Antibody Fv variants against ribosomal protein uS15c

A histidine, flanked by a leucine and a pair of lysines, sits in a short loop between helices of small ribosomal subunit protein uS15c from Mesangiospermae. This loop and the neighboring helical surface form the site for the antibody Fv described here. All structures are computer models, and every effect on binding is predicted from them rather than measured.

Target sequence: MQYFHPDNMSSAEKMKIELAKVREEFKMSESDCGSARVQVAQLTTKIKHLSSVLHKKDKHSRKGLIAMVQRRKKLLKYMRRTDWDSYCLSLSKLGLRDNPDYKF

Starting Fv: VH: EVQLVQSGAEVKKPGESLKISCKGSGYTFTDYDIGWVRQMPGKGLEWMGYIWTKIGVPTYSEKFKVQVTISADKSISTAYLQWSSLKASDTAMYYCARGGSDDEGDDGTTYLYWGQGTLVTVSS VL: DIVMTQTPLSLSVTPGQPASISCRSSQSLLDSDGNNYLHWYLQKPGQSPQLLIYKASNRYSGVPDRFSGSGSGTDFTLKISRVEAEDVGVYYCSQDTSKLDTFGQGTKVEIK

The two are predicted to dock like this:
Amino acid sequence: MQYFHPDNMSSAEKMKIELAKVREEFKMSESDCGSARVQVAQLTTKIKHLSSVLHKKDKHSRKGLIAMVQRRKKLLKYMRRTDWDSYCLSLSKLGLRDNPDYKF
Amino acid sequence: EVQLVQSGAEVKKPGESLKISCKGSGYTFTDYDIGWVRQMPGKGLEWMGYIWTKIGVPTYSEKFKVQVTISADKSISTAYLQWSSLKASDTAMYYCARGGSDDEGDDGTTYLYWGQGTLVTVSS
Amino acid sequence: DIVMTQTPLSLSVTPGQPASISCRSSQSLLDSDGNNYLHWYLQKPGQSPQLLIYKASNRYSGVPDRFSGSGSGTDFTLKISRVEAEDVGVYYCSQDTSKLDTFGQGTKVEIK
Repeated sequence: MQYFHPDNMSSAEKMKIELAKVREEFKMSESDCGSARVQVAQLTTKIKHLSSVLHKKDKHSRKGLIAMVQRRKKLLKYMRRTDWDSYCLSLSKLGLRDNPDYKF
Repeated sequence: EVQLVQSGAEVKKPGESLKISCKGSGYTFTDYDIGWVRQMPGKGLEWMGYIWTKIGVPTYSEKFKVQVTISADKSISTAYLQWSSLKASDTAMYYCARGGSDDEGDDGTTYLYWGQGTLVTVSS
Repeated sequence: DIVMTQTPLSLSVTPGQPASISCRSSQSLLDSDGNNYLHWYLQKPGQSPQLLIYKASNRYSGVPDRFSGSGSGTDFTLKISRVEAEDVGVYYCSQDTSKLDTFGQGTKVEIK
């Protein structure tokens, strides 16, 4: 479909497209839908979006964002321990930094 | 007792970098956001942005988002305001202030506790 | 950004007389929870700002009852029933109804 007009799409539609793009970029095989590096990439996309639109008074949405950041932290710690190549790729492509807490 | 203690006054030249600090004590640092406020000599208060200390995500006013970096180191309960290349127009007093809580029961009283201010003077 | 406009910008008051400061916002500050997220601060000479009034009308602990806040939506007022020497300084309204805060320009209050 060559005639998509992103300006006319809803925020939810734009997010679906971006998540699918991110999954394609980070998948380890054609069948990979849920590896740690795909999950980290999708969480990072959602975190960036929510952070950019979040009303600081919206305590419920802030709690949800904290949960996503903690889940991403767990996955990064796991990858650092088990798949160094995917860990380094994820940091590089997603603009994330190595964190001393991930070693422990 | 809740305190925000800022780093000391700075005298700098244009083009130099600078990182000033705001250390929170007497409370759980990651439970509250930290905001930054500029006051140019003889002028009013300008909100620069804040950092959500629990997850380390800053938000900037449009005016300041390309001029400064807001960050925090939660291991030492400290927030930072940083310039990569100072200009004479950056001469001002800079305040940090403790913002809202992530707790559902917080009344949302914003900026109750303020740091003492850090005077930054940038002159050639 | 929500623009906050204070009037007057400067006020010279005889001790014991009332003072009134207006703050008008470019958008409503009334949230769906029924609160107006409009706050008043005082910056005394040489000091950091201090909170006086939060959510339009609530005096912060230790603030004298001669200070009162009122208003809703876009139009807010701070009143000082009898101005004293310790009330000298610059008064700011602020809003935090959106993700971006803003301050009014400030109102300098002096004793005459």

Binder residues carry H: for the heavy chain or L: for the light chain, and target residues have no prefix. Numbering is sequential along each chain. Each variant is built on, and compared with, the best design so far, called the parent.

Variant 1. For H:Asp103 to Gly, predicted affinity is essentially flat. The CDR-H3 aspartate only grazes Lys59. Glycine forms a backbone hydrogen bond to that lysine while H:Ser101 loses its own, so the changes may offset each other. The starting design remains the parent.

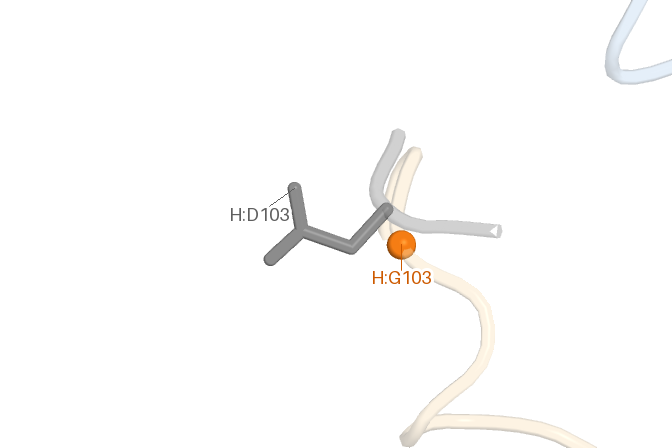
H:Asp103 to Gly, with the old side chain in gray and the new residue in orange; target residues, blue in the close-ups, are too distant to appear here. Here and below, any dashes link polar atoms that lie close in one sampled model; the discussion ignores those that don't recur across predictions.

Variant 2. H:Trp52 to Met gives a gain in computed affinity. In CDR-H2, tryptophan lies against Leu54, Arg62, Leu65 and Ile66, whereas methionine keeps Arg62 and Ile66. The smaller footprint does not explain the gain, though a flexible side chain may fit this helical face more easily than a rigid ring. This variant becomes the parent.

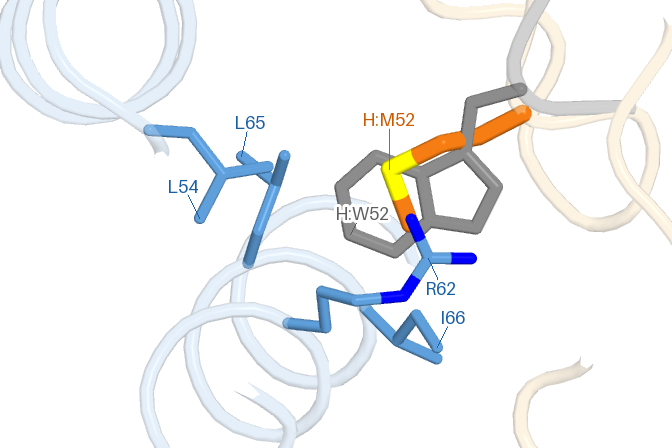
H:Trp52 to Met, with target Leu54, Arg62, Leu65 and Ile66.

Variant 3. With H:Ile55 to Met and H:Ser101 to Gly, the binder's predicted hold loosens sharply. In the parent, the CDR-H2 isoleucine covers a hydrophobic patch of Leu65, Ile66 and Val69, and the CDR-H3 serine just brushes Lys59. The variant cannot be placed reliably on the target, so its contacts are unknown and neither mutation can be singled out. Both are dropped.

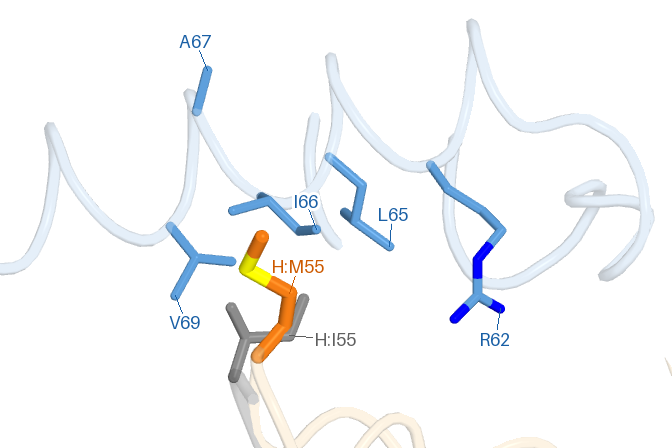
H:Ile55 to Met, overlaid on the parent's pose, with target Arg62, Leu65, Ile66, Ala67 and Val69.

Variant 4. The modeled complex suggests that H:Tyr50 to Asp weakens binding. The CDR-H2 tyrosine rests against Lys56, and aspartate replaces that packing with a salt bridge. L:Asp96 also gains packing and a salt bridge with Lys57. The ring appears to be worth more than these charge pairs, perhaps because charged groups must shed water to meet. The parent stays.

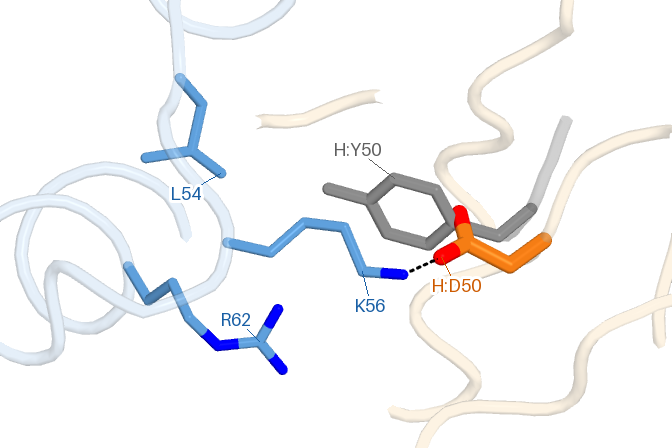
H:Tyr50 to Asp, with target Leu54, Lys56 and Arg62.

Variant 5. The takeaway for L:Lys99 to Arg is that predicted binding improves. The CDR-L3 lysine hydrogen-bonds to the backbone of Ser52. Arginine bonds to the backbones of Ser51, Ser52 and Leu54 and lies along Ser52, Val53, Leu54 and His55, while L:Asp96 and L:Ser98 gain backbone hydrogen bonds to His55. Its broad guanidinium group probably suits the carbonyls left exposed where the helix ends. The mutation is carried forward.

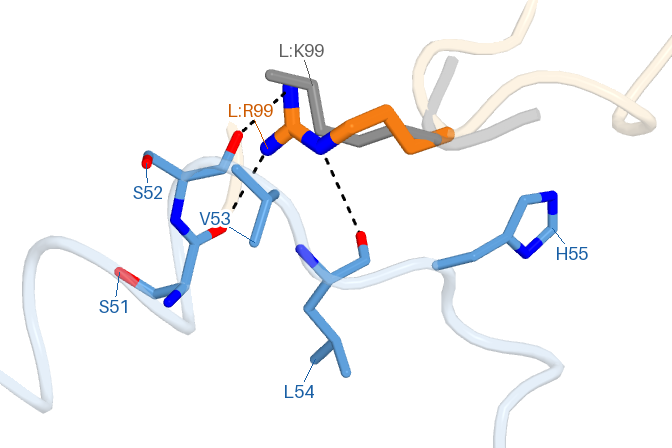
L:Lys99 to Arg, with the target stretch from Ser51 to His55.

Variant 6. For H:Thr109 to Gln together with L:Arg99 to Leu, predicted affinity is far down. In CDR-H3, glutamine touches Lys57 as threonine does. Leucine, whose side chain cannot donate hydrogen bonds, retains only packing against Val53, and the bond from L:Asp96 to His55 disappears. The contacts point toward the leucine, although the pairing leaves that unproven. Neither mutation is kept.

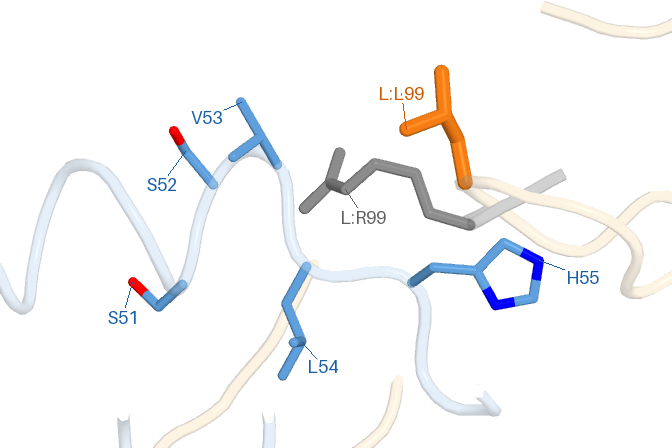
L:Arg99 to Leu, with target Ser51, Ser52, Val53, Leu54 and His55.

Variant 7. Combining H:Tyr50 to Asp with H:Thr109 to Gly gives a large loss in computed affinity. Salt bridges again form from H:Asp50 to Lys56 and from L:Asp96 to Lys57, but glycine gives up the threonine's contact with Lys57. His55 loses its bonds to L:Asp96 and L:Ser98 and its packing with L:Arg99. Added charge pairs seem a poor substitute for a close fit around the loop. The parent is retained.

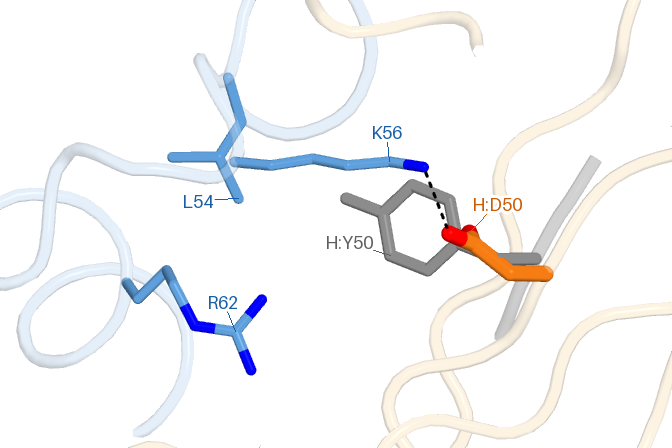
H:Tyr50 to Asp in the paired variant, with target Leu54, Lys56 and Arg62.

Variant 8. With L:Asp101 to Asn, the modeled grip on the target loosens. This CDR-L3 mutation preserves size but removes charge, reducing a salt bridge with Lys56 to a hydrogen bond. L:Asp96, L:Thr97 and L:Ser98 also lose their backbone bonds to His55, which suggests that the charge helps seat the whole CDR. The aspartate stays.

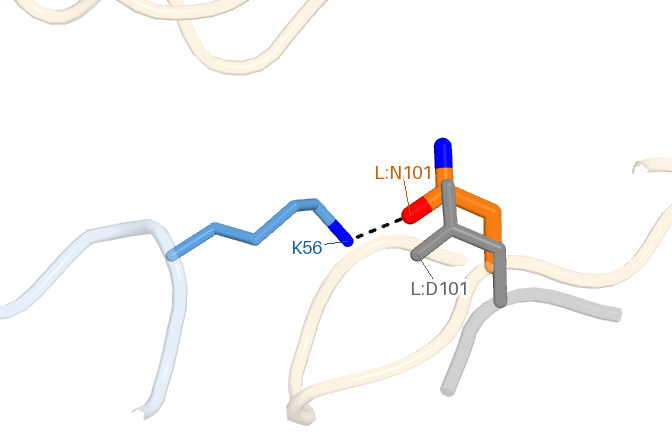
L:Asp101 to Asn, beside target Lys56.

Variant 9. The model suggests that H:Val57 to Ile plus L:Asp101 to Glu tightens binding. The CDR-H2 valine lightly touches Ser51, Leu65 and Val69, and the larger isoleucine extends that glancing contact to Ile47. Glutamate maintains the salt bridge with Lys56, which gains a hydrogen bond from H:Tyr111. This comparison alone cannot divide the credit. Both mutations enter the parent.

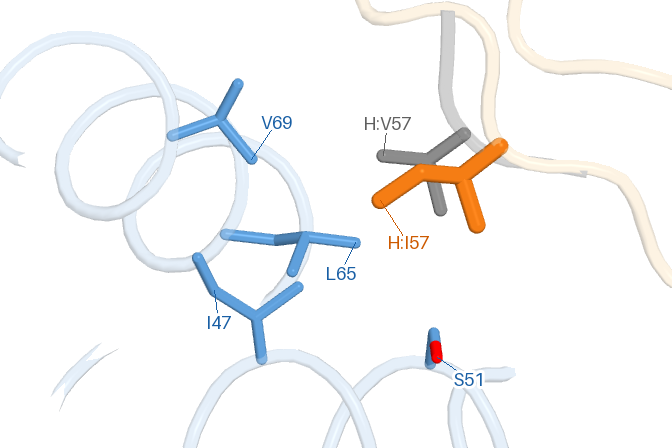
H:Val57 to Ile, with target Ile47, Ser51, Leu65 and Val69.

Variant 10. The prediction for L:Arg99 to Asn is that binding deteriorates badly. Of the arginine's contacts, the shorter amide keeps just the Ser51 backbone bond and packing against Leu54. The bonds from H:Tyr111 to Lys56 and from L:Asp96 to His55 also go, though H:Asp102 gains a salt bridge with Arg62. Polarity without reach or charge appears insufficient, and the parent is unchanged.

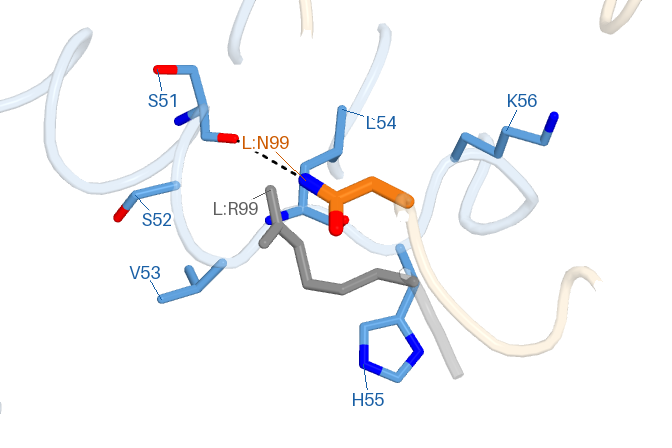
L:Arg99 to Asn, with the target stretch from Ser51 to Lys56.

Variant 11. For H:Tyr50 to Asn, expected affinity is steeply down. Asparagine leaves Lys56 and finds no stable partner. Contacts from H:Thr109 to Lys57, H:Tyr111 to Lys56 and L:Arg99 to Ser51 are lost too. New ones, from H:Ser101 to Lys59, H:Asp102 to Arg62 and L:Asp96 to Lys56, apparently fail to compensate. As with aspartate, a small polar group seems unable to replace the ring, so tyrosine stays.

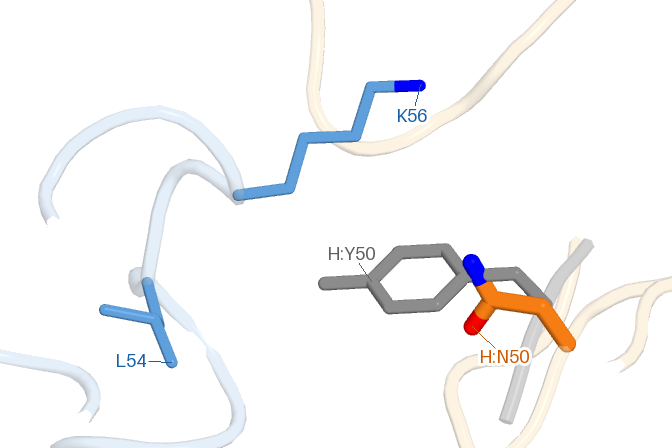
H:Tyr50 to Asn, with target Leu54 and Lys56.

Variant 12. L:Arg99 to His brings a large loss in predicted affinity. Histidine still lies against Ser52, Val53 and Leu54 and bonds to the Ser52 backbone, but it misses His55 and the backbone bonds to Ser51 and Leu54. Being shorter and mostly neutral, it probably cannot engage the helix end as arginine does. The mutation is dropped.

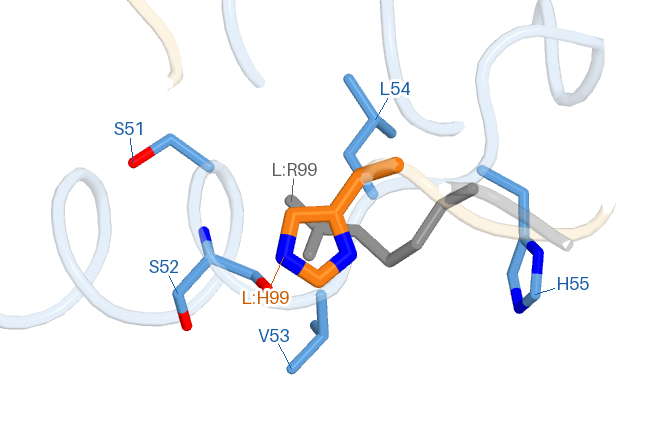
L:Arg99 to His, with target residues Ser51 through His55.

Variant 13. With L:Arg99 to Lys, a return to the starting residue, the computed hold loosens. Lysine keeps the Ser52 backbone bond and packing against Ser52 and Val53. The arginine's other contacts go, as does the bond from L:Asp96 to His55. The loss is milder than with asparagine or histidine, suggesting that length and positive charge supply part of what arginine offers. The parent keeps arginine.

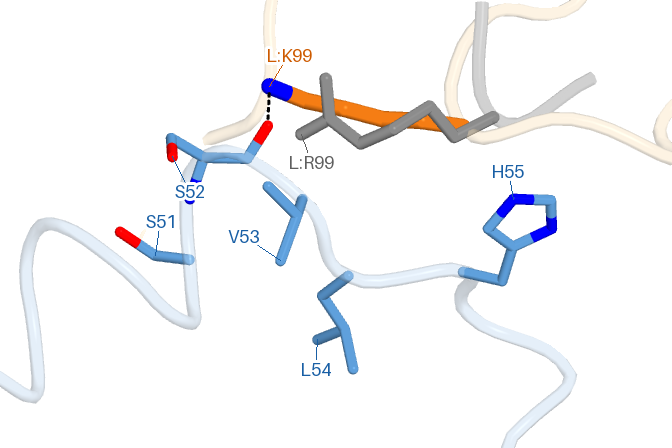
L:Arg99 to Lys, alongside target Ser51 through His55.

Variant 14. The modeled complex indicates that H:Tyr50 to Asp with H:Lys54 to Tyr greatly weakens binding. Aspartate again trades packing for a salt bridge with Lys56. The new CDR-H2 tyrosine preserves the lysine's contact with Ile66 and adds a hydrogen bond to Gln70, while L:Asp33 pairs with Lys57. However, H:Met52 loses Ile66, and L:Arg99 loses its Ser52 bond and His55 packing. The effect of H:Tyr54 alone is unknown, and neither mutation is kept.

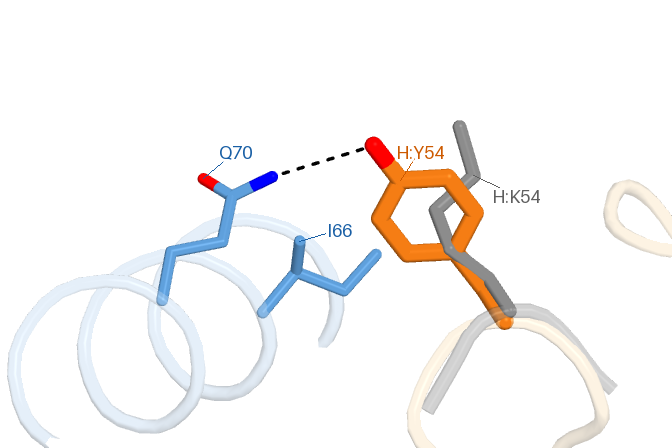
H:Lys54 to Tyr, with target Ile66 and Gln70.

Variant 15. The takeaway for L:Glu101 to Asp is that predicted binding holds roughly steady. Either acid forms the salt bridge with Lys56. H:Asp102 picks up Arg62 and H:Asp103 picks up Lys59, while H:Tyr111 loses its bond to Lys56 and packing lapses between H:Met52 and Leu65 and between L:Arg99 and Ser52. Since this reversal makes little difference, H:Ile57 probably accounts for much of the gain in variant 9. Glutamate remains in the parent.

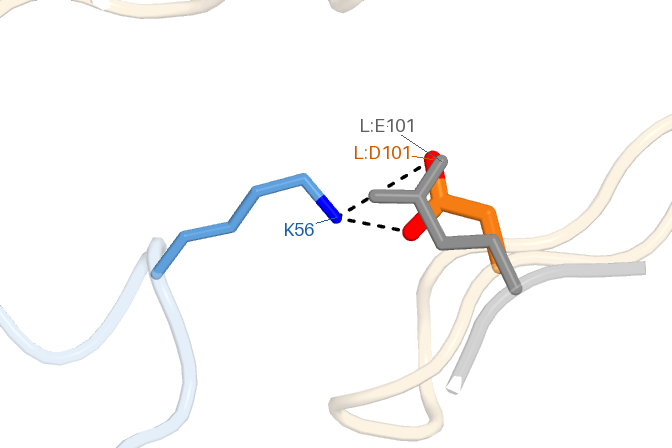
L:Glu101 to Asp, beside target Lys56.

Variant 16. For L:Asp96 to Ser, computed affinity is about level. Both residues bond to His55 through the CDR-L3 backbone, which likely explains why this exchange of side chains matters little. The parent stays as it is.

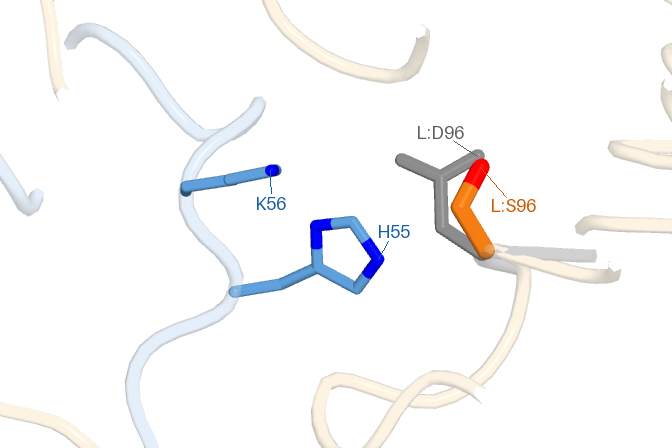
L:Asp96 to Ser, with target His55 and Lys56.

Variant 17. H:Tyr111 to Arg produces a large loss in predicted affinity. The CDR-H3 tyrosine hydrogen-bonds to Lys56, whereas arginine puts a positive charge next to it. Repulsion plausibly unsettles the loop, since L:Asp96 loses its bond to His55 and L:Arg99 loses its Leu54 bond and His55 packing. The mutation is not kept.

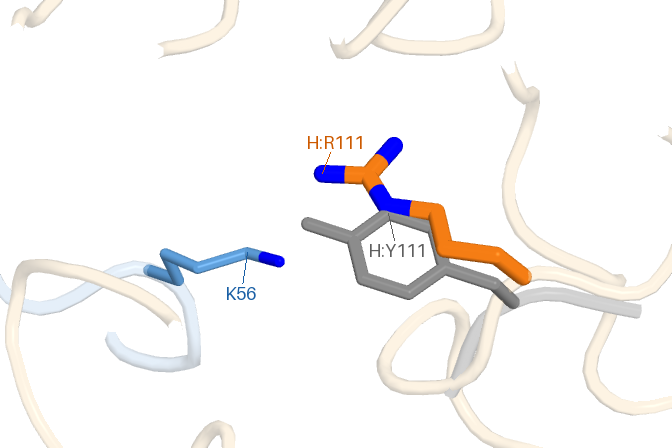
H:Tyr111 to Arg, beside target Lys56.

The best design overall is variant 9, which carries H:Trp52 to Met, H:Val57 to Ile, L:Lys99 to Arg and L:Asp101 to Glu. It is predicted to bind far better than the start, and its interface is modeled with confidence.

Final Fv: VH: EVQLVQSGAEVKKPGESLKISCKGSGYTFTDYDIGWVRQMPGKGLEWMGYIMTKIGIPTYSEKFKVQVTISADKSISTAYLQWSSLKASDTAMYYCARGGSDDEGDDGTTYLYWGQGTLVTVSS VL: DIVMTQTPLSLSVTPGQPASISCRSSQSLLDSDGNNYLHWYLQKPGQSPQLLIYKASNRYSGVPDRFSGSGSGTDFTLKISRVEAEDVGVYYCSQDTSRLETFGQGTKVEIK

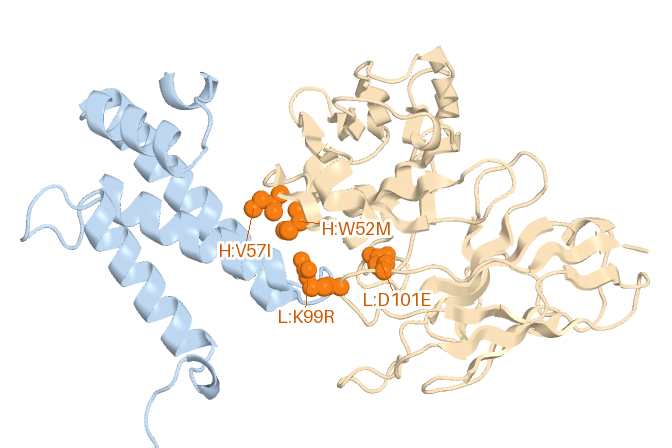
The final complex, with the target in pale blue, the binder in pale orange and side chains that differ from the start as orange spheres.

Against this target, the predictions favor a close fit around the stretch from Ser51 to Lys57. L:Arg99 reaches the backbone at the helix end better than any alternative tried. Lys56 is best met by the ring of H:Tyr50, a hydrogen bond from H:Tyr111 and an acid at L:101, either Asp or Glu. In the final model, L:Asp31, H:Asp102 and H:Asp33 also pair with Lys57, Lys59 and Arg62 respectively, although no variant tests them.

On the helical patch of Leu65, Ile66 and Val69, the predictions favor nonpolar CDR-H2 side chains: methionine over tryptophan at H:52 and, less certainly, isoleucine at H:55 and H:57. They tolerate glycine at H:103 and serine at L:96. They argue against shortening L:Arg99, neutralizing the acid at L:101, placing a positive charge beside Lys56, or trading H:Tyr50 for a small polar residue, even one that makes a salt bridge.